# Mutating a nanobody against YxiS

The target is YxiS from Bacillales, possibly one domain of it: MDNKSVEELIIKKYQDGEKTMIRLFVEWCRNHQLDPHMVYHLAYPEQEKNSILIEILEEIDQQDPLKIPDHTLLEVLQYFGNDELAFVVVDLIEKKSRRS

The starting nanobody, numbered sequentially along its chain: ELQLVESGGGLVQAGGSLTVSCAASGRIFEYNAMGWSRQAPGKERELVAGISSRGRTIYADTVKGRFTISRDNAKNTLYLQMNSLKPEDTAMYYCAAREWQDDFEKIQYWGQGTQVTVSG

Computed backbone of the complex, before any changes:
């Protein structure tokens, strides 16, 4: 599945809610060798672990990774109102660029 | 030692414009991601706009197209230009800076806030 097909799936499924957004977030974290629990905690340090995040991690372990463009994740996170997480993602993208 | 001081808040009519500023002191501003958050009475603080050290911007959907975040690294100053203001934009606006301790830890610094009140 190419990146355009993944973008179209996520956009068409905006009304499916939080699970679709979190799947996109988890795949992006896999692309960058980041722990999704740690990244989520950076944005929302007072929240308990997200049960949807746990569910998705169990599903994804059995699948080939999908490549998620940075801009796609950022657009979806902002659309669902996860602006803190989006901003953490921006920070992480730029930290990696500085170190490479 | 990093200190953030907001200014420029005030009373403005609906549909009007206002610019708030945040002066940073105590360390090199240019390596910090910066942002504006707001808190209305009885609500939680929410991120309004963010700008990375490289100039990439993030906006909450509720302010897209109306607000513009910018930074002037030579003056260690962060700005939020607010256009087409609505009564719903009434809030205390806080400047924030992010400092990464290492790959896995960040510290967030906050200013004391500047009040923006939109009437009408």
């Amino acid at each position: 599945m190419d990146n355009k097909s993944v973008e179209e799936l996520i956009i068409k499924k905006y009304q499916d809610g939080e699970k679709t957004m979190i799947r996109l977030f988890v795949e992006w974290c896999r692309n960058h060798q980041l722990d999704p629990h740690m990244v989520y905690h950076l944005a929302y340090p007072e929240q308990e672990k997200n049960s949807i995040l746990i569910e998705i991690l169990e599903e994804i372990d059995q699948q080939d990774p999908l490549k998620i463009p940075d801009h796609t994740l950022l657009e979806v996170l902002q659309y669902f109102g996860n602006d803190e997480l989006a901003f953490v993602v921006v920070d992480l993208i730029e930290k990696k660029s500085r170190r490479s | 030692e990093l200190q953030l001081v907001e200014s420029g808040g005030g009373l403005v009519q609906a549909g009007g414009s206002l610019t708030v500023s945040c002066a940073a002191s105590g360390r090199i501003f240019e390596y910090n991601a910066m942002g504006w958050s707001r808190q209305a009475p009885g609500k939680e603080r929410e991120l309004v706009a963010g700008i990375s050290s490289r100039g990439r911007t993030i906006y909450a959907d509720t302010v897209k197209g109306r607000f513009t975040i910018s930074r002037d690294n030579a003056k260690n100053t962060l700005y939020l230009q607010m256009n087409s203001l609505k009564p719903e934009d009434t809030a205390m606006y806080y400047c924030a800076a992010r400092e990464w301790q290492d790959d896995f830890e960040k510290i967030q610094y906050w200013g004391q806030g500047t009040q923006v009140t939109v009437s009408g």

All structures and binding effects described here are predicted by computation, not measured.

## Trial 1: S52T + R98S

S52T + R98S comes out behind the starting design in the prediction. Originally, binder S52 in CDR2 hydrogen bonds to target E94, while binder R98 in CDR3 forms salt bridges with target E84 and D91 and rests against F87. The variant cannot be placed reliably. Losing a positive charge between acidic residues is a plausible cause, although the mutations are not tested separately. The starting design remains the parent, the best design so far, on which the next trial builds.

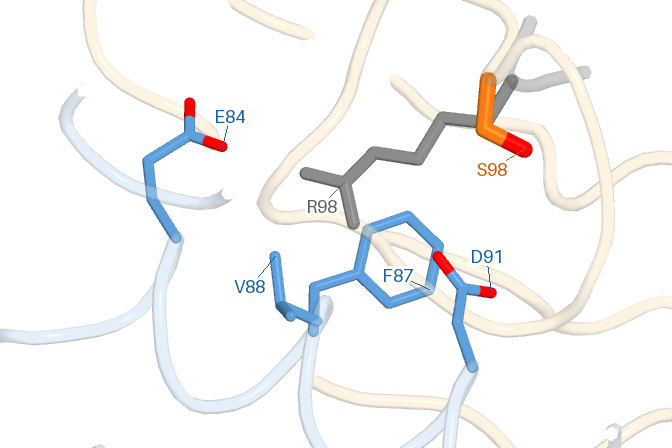
R98S, laid onto the parent's pose, with the old side chain in gray, the new one in orange and target E84, F87, V88 and D91 in blue. In every panel, a dashed line is a polar contact in that particular model; the text follows the consensus of the predictions, so the two can differ.

## Trial 2: M34F

M34F is predicted to destabilize the complex and is dropped. The CDR1 methionine only grazes target F87, and the variant has no dependable pose, so contacts say little about the cause. A rigid aromatic ring may disturb the nanobody's own packing.

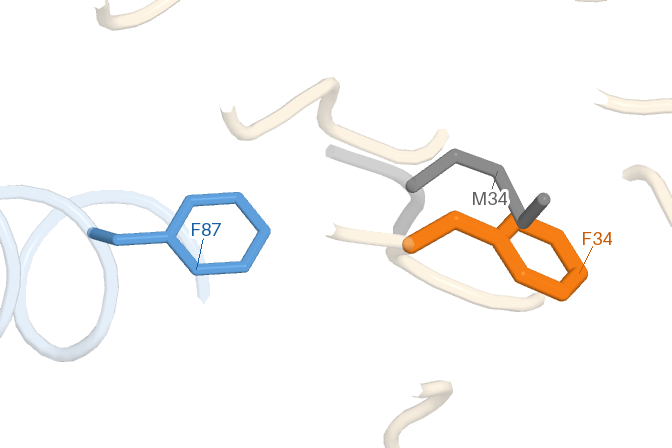
M34F beside target F87.

## Trial 3: S53K + R56V

With S53K + R56V, the nanobody is predicted to bind more weakly. In the parent's CDR2, S53 hydrogen bonds to target R98 and R56 lies against target V90. The variant's binding geometry is uncertain. Lysine could repel the target arginine, and valine may fit its site poorly, but neither can be singled out. The parent stays.

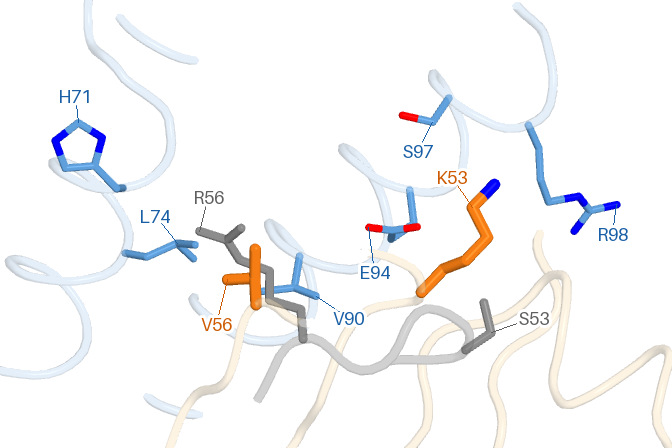
S53K and R56V near target V90, E94, S97 and R98.

## Trial 4: I58K

The prediction puts I58K behind the parent, so isoleucine is kept. This CDR2 residue nestles among target Q78, A86, F87 and V90, a largely nonpolar patch. No convincing pose emerges with lysine, probably because burying its charge there costs hydration without adequate compensation.

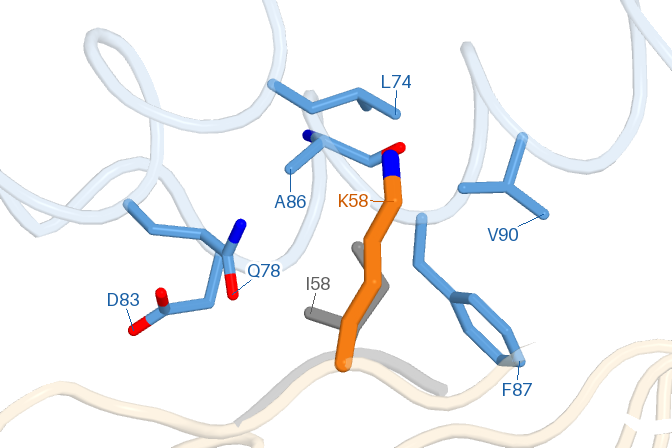
I58K, laid onto the parent's pose, among target Q78, A86, F87 and V90.

## Trial 5: F104M

F104M is predicted to stabilize the complex. Phenylalanine at this CDR3 position contacts target M38, whereas methionine also reaches V39 and L42. A flexible chain seems to follow this hydrophobic helical surface better than a flat ring does.

Elsewhere, binder R98 gains a hydrogen bond to the backbone of target F87. Binder Y59 loses its backbone hydrogen bond to target Q78, and binder D103 loses its salt bridge to target K95. Despite those losses, the variant becomes the parent.

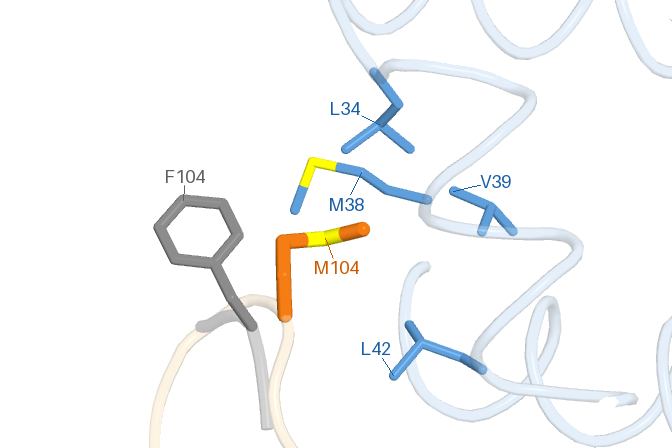
F104M against target L34, M38, V39 and L42.

## Trial 6: A33S

The A33S variant is predicted to bind more tightly. Serine preserves this CDR1 position's contact with target F87 and adds a hydrogen bond to target D91. The likely benefit is a hydroxyl that pairs with the carboxylate while adding little bulk. Binder R54 also picks up a hydrogen bond to target S97. A33S is carried forward alongside F104M.

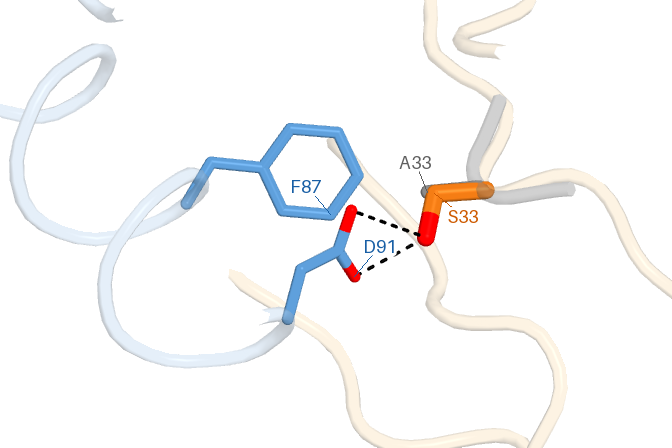
A33S beside target F87 and D91.

## Trial 7: R54L + K106A

R54L + K106A comes out level with the parent in the prediction and is not adopted. Leucine in CDR2 still touches target E94, giving up a hydrogen bond to target S97 but removing a positive charge near target R98. Alanine in CDR3 loses the lysine's hydrogen bond to the backbone of target L42 and most of its packing there.

Binder R98 also loses its contacts with target F87, and binder D102 its backbone hydrogen bond to target K95. Relief of charge repulsion may offset these losses, or they may simply matter little.

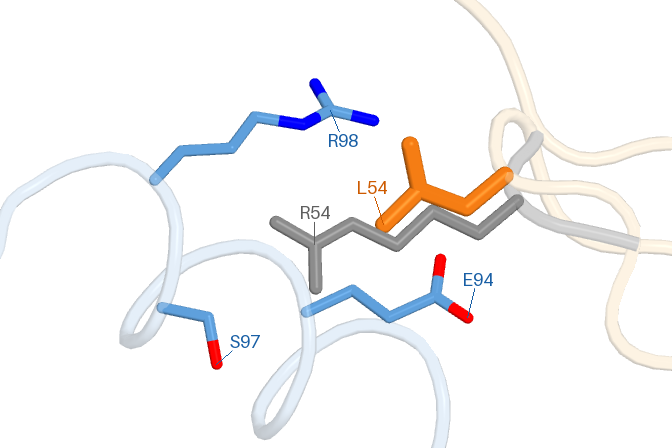
R54L near target E94, S97 and R98.

## Trial 8: S52N

S52N is predicted to weaken binding, and serine stays. Both side chains hydrogen bond to target E94, so the difference appears to lie around them. Binder R54 loses its hydrogen bond to target S97, binder I58 its contact with target V90, and binder R98 its bond to the backbone of target F87. Making room for the larger asparagine may shift the neighboring interface.

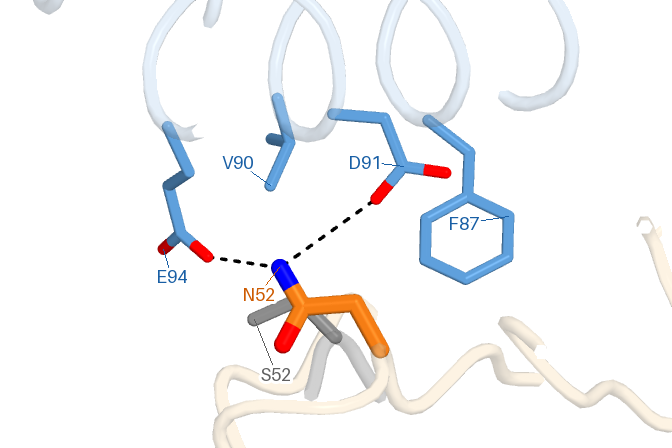
S52N with target F87, V90, D91 and E94.

## Trial 9: M104L

M104L leaves predicted binding essentially unchanged. Like methionine, leucine contacts target M38 and L42, but it trades V39 for L34 and L92. Both aliphatic side chains apparently suit this hydrophobic patch, and touching more residues does not by itself bring an advantage. The parent keeps methionine.

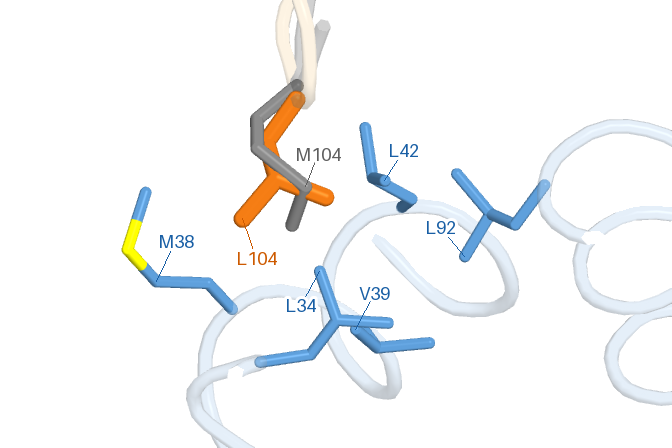
M104L among target L34, M38, V39, L42 and L92.

## Trial 10: R56T + M104L

Together, R56T + M104L come out ahead in the prediction. Threonine maintains the arginine's contact with target V90 and adds a hydrogen bond to target E94; its methyl and hydroxyl groups suit a nonpolar spot beside an acid. Leucine again meets target L34, M38, L42 and L92.

Because M104L alone is neutral on the same parent, the gain probably comes from R56T, by itself or in concert with the leucine. Both mutations enter the parent.

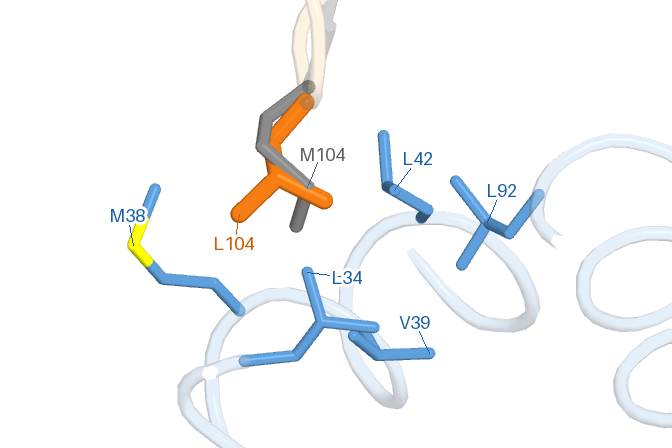
M104L, one mutation of the pair, with target L34, M38, V39, L42 and L92.

## Trial 11: S33G + I107P

S33G + I107P is predicted to destabilize the complex severely and is discarded. Glycine removes the side chain that touches target F87 and hydrogen bonds to D91. Binder I107 has no lasting target contact, but proline restricts the backbone and could reshape CDR3. With no trustworthy pose for the variant, either mutation or both may be responsible.

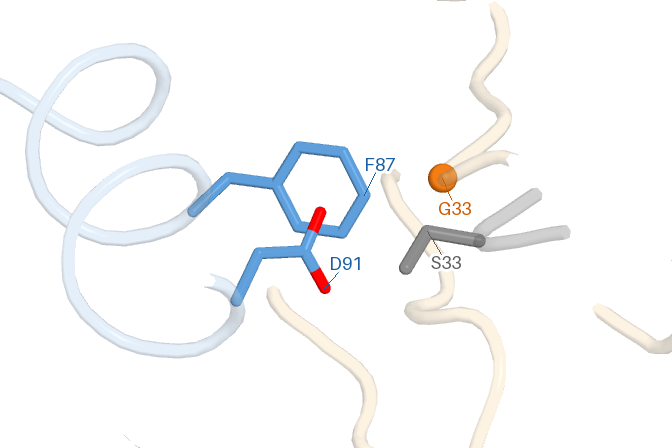
S33G beside target F87 and D91.

## Trial 12: W100Y

The nanobody carrying W100Y is predicted to bind more weakly. The CDR3 tryptophan lies against target L42, D91, L92 and K95 and hydrogen bonds to D91. Tyrosine preserves that bond but no longer reaches target L92 or K95, which suggests that the breadth of the indole ring matters.

Binder R98 and K106 gain salt bridges to target E84. However, binder R98 loses its hold on target V88 and the F87 backbone, and binder D102 loses its backbone bond to target K95. Tryptophan is retained.

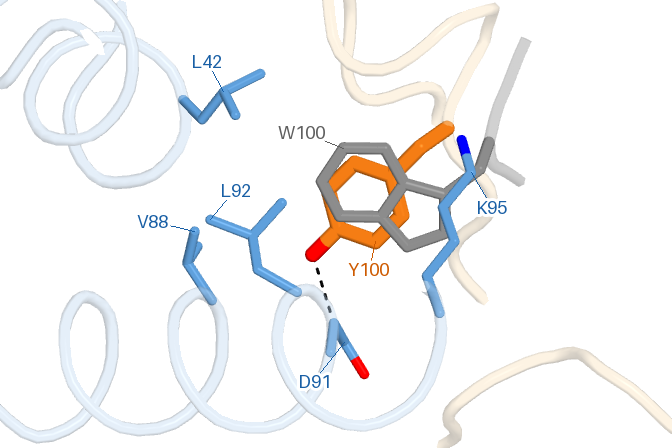
W100Y among target L42, V88, D91, L92 and K95.

## Trial 13: R54L + W100Y

In the prediction, R54L + W100Y falls behind the parent and is set aside. Leucine removes the charge near target R98 and still touches target E94, but loses the hydrogen bond that binder R54 now makes to that residue's backbone. Tyrosine contacts only target D91.

Binder R98 again trades target V88 and the F87 backbone for E84, and binder L104 loses target L34. Since W100Y is unfavorable alone, it probably contributes here, and R54L does not rescue it.

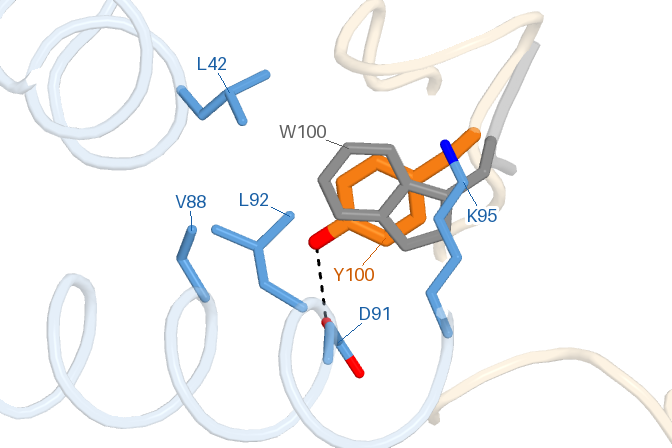
W100Y, one mutation of the pair, with target L42, V88, D91, L92 and K95.

## Trial 14: T56R + L104F

T56R + L104F, which restores the starting residues at both positions, is predicted to destabilize the complex. Arginine keeps the contact with target V90 but lacks the hydrogen bond to E94. Phenylalanine touches target L34 and M38 while missing L42 and L92. A regained salt bridge between binder D103 and target K95 evidently does not compensate. The result agrees with trials 5 and 10, and the parent is unchanged.

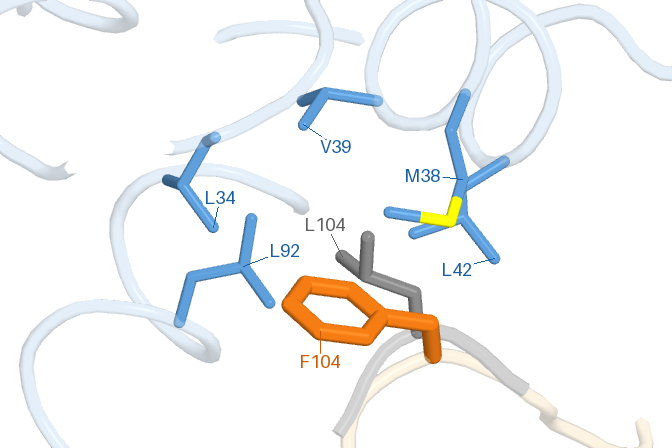
L104F with target L34, M38, V39, L42 and L92.

## Trial 15: W100G

W100G comes out far behind in the prediction and is rejected. The tryptophan's packing and its hydrogen bond to target D91 vanish, leaving only a faint contact with target K95. Binder R98 and framework residue L47 also lose contact with target F87, although binder L47 gains a backbone hydrogen bond to target E84 and binder I58 reaches target A86. The decline from tryptophan through tyrosine to glycine suggests that a large ring anchors this part of CDR3.

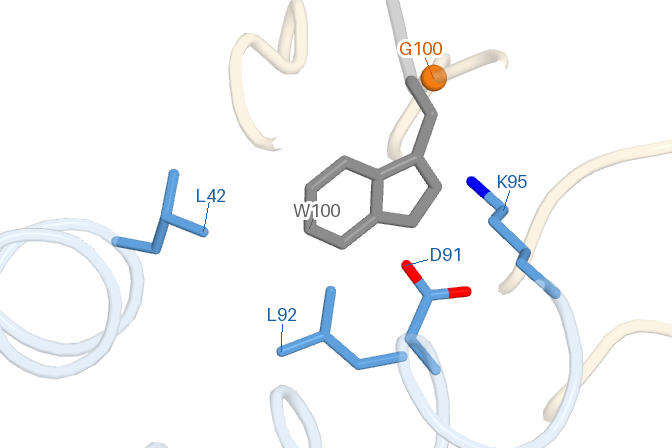
W100G with target L42, D91, L92 and K95.

## Trial 16: G50D

With G50D, binding is predicted to be much weaker. The CDR2 glycine just brushes target F87, and the aspartate variant finds no well-defined pose. A charged side chain probably lacks both room and water beside that ring, so a residue that makes little contact may still be valuable for its small size. Glycine stays.

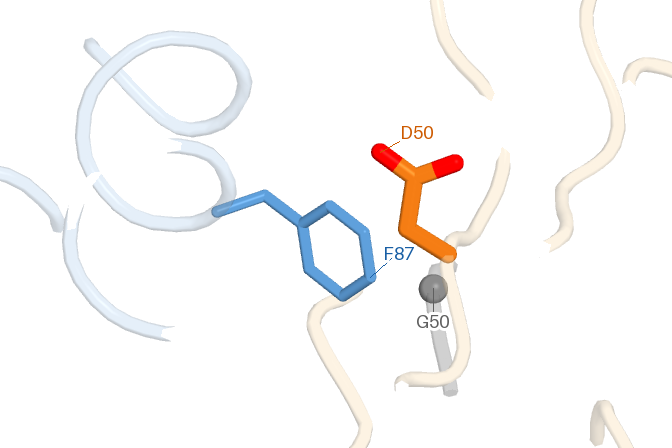
G50D beside target F87.

## Trial 17: I58K

Tried on the current parent, I58K is predicted to destabilize the complex greatly. Isoleucine here contacts target Q78, F87 and V90, and the lysine variant again cannot be positioned with confidence. The mutations accepted since trial 4 have apparently made this patch no more hospitable to a charge, and isoleucine remains.

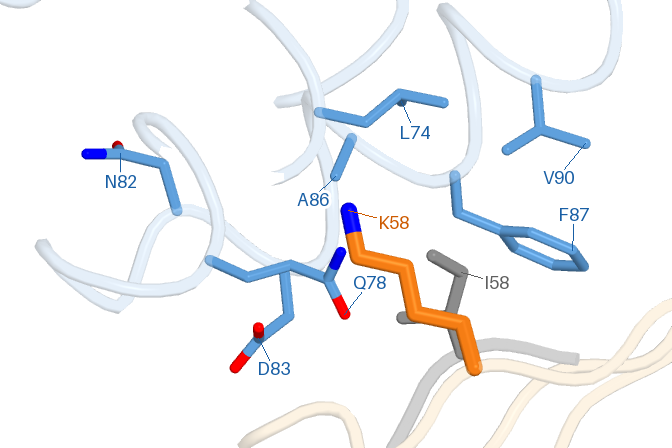
I58K, laid onto the parent's pose, near target Q78, A86, F87 and V90.

## Trial 18: R98L

The R98L variant is predicted to bind far more weakly and is not kept. Binder R98 forms a salt bridge with target D91, hydrogen bonds to the backbone of target F87, and lies along F87 and V88. Leucine can supply neither polar interaction, and no reliable complex emerges. Consistent with trial 1, this site appears to need arginine's charge and reach, for which hydrophobic bulk is a poor substitute.

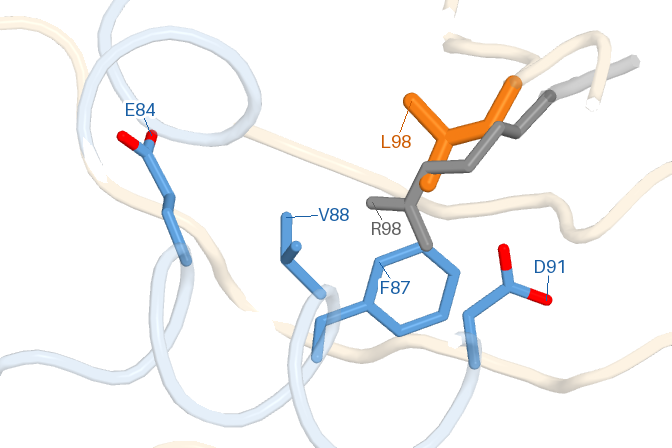
Binder R98L with target E84, F87, V88 and D91.

## The final design: A33S + R56T + F104L

The best design overall is the parent established in trial 10: ELQLVESGGGLVQAGGSLTVSCAASGRIFEYNSMGWSRQAPGKERELVAGISSRGTTIYADTVKGRFTISRDNAKNTLYLQMNSLKPEDTAMYYCAAREWQDDLEKIQYWGQGTQVTVSG

It comes out far ahead of the starting nanobody in the prediction, although confidence in its modelled interface is only moderate.

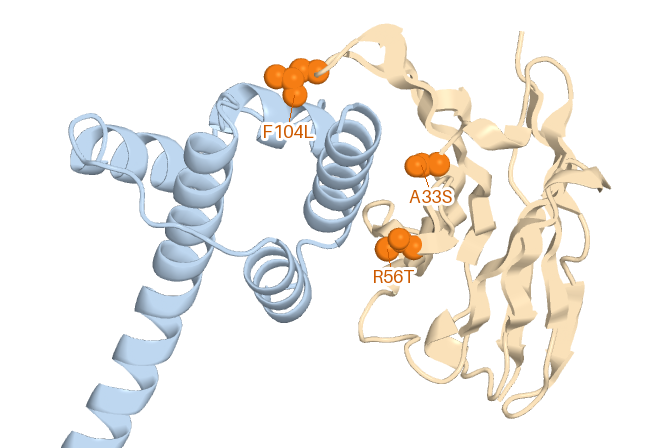
The final complex, with the target in pale blue, the binder in pale orange and the side chains changed by A33S + R56T + F104L as orange spheres.

## What YxiS wants from a binder

The predictions favor a binder that covers the nonpolar surfaces of the target's helices while pairing with the acids beside them. In CDR3, that means arginine at 98 against target F87 and D91, tryptophan at 100 spanning target L42, D91, L92 and K95, and leucine or methionine at 104 against target M38 and L42. In CDR2, isoleucine at 58 covers target F87 and V90. Small hydroxyl side chains complete the pattern, with binder S33 bonding to target D91, and binder S52 and T56 to target E94.

The predictions disfavor charged replacements at binder positions 50 and 58, larger residues at 34 and 52, a smaller one at 100, phenylalanine at 104 and loss of the arginine at 98. Binder positions 54 and 106 appear more tolerant, at least when changed together.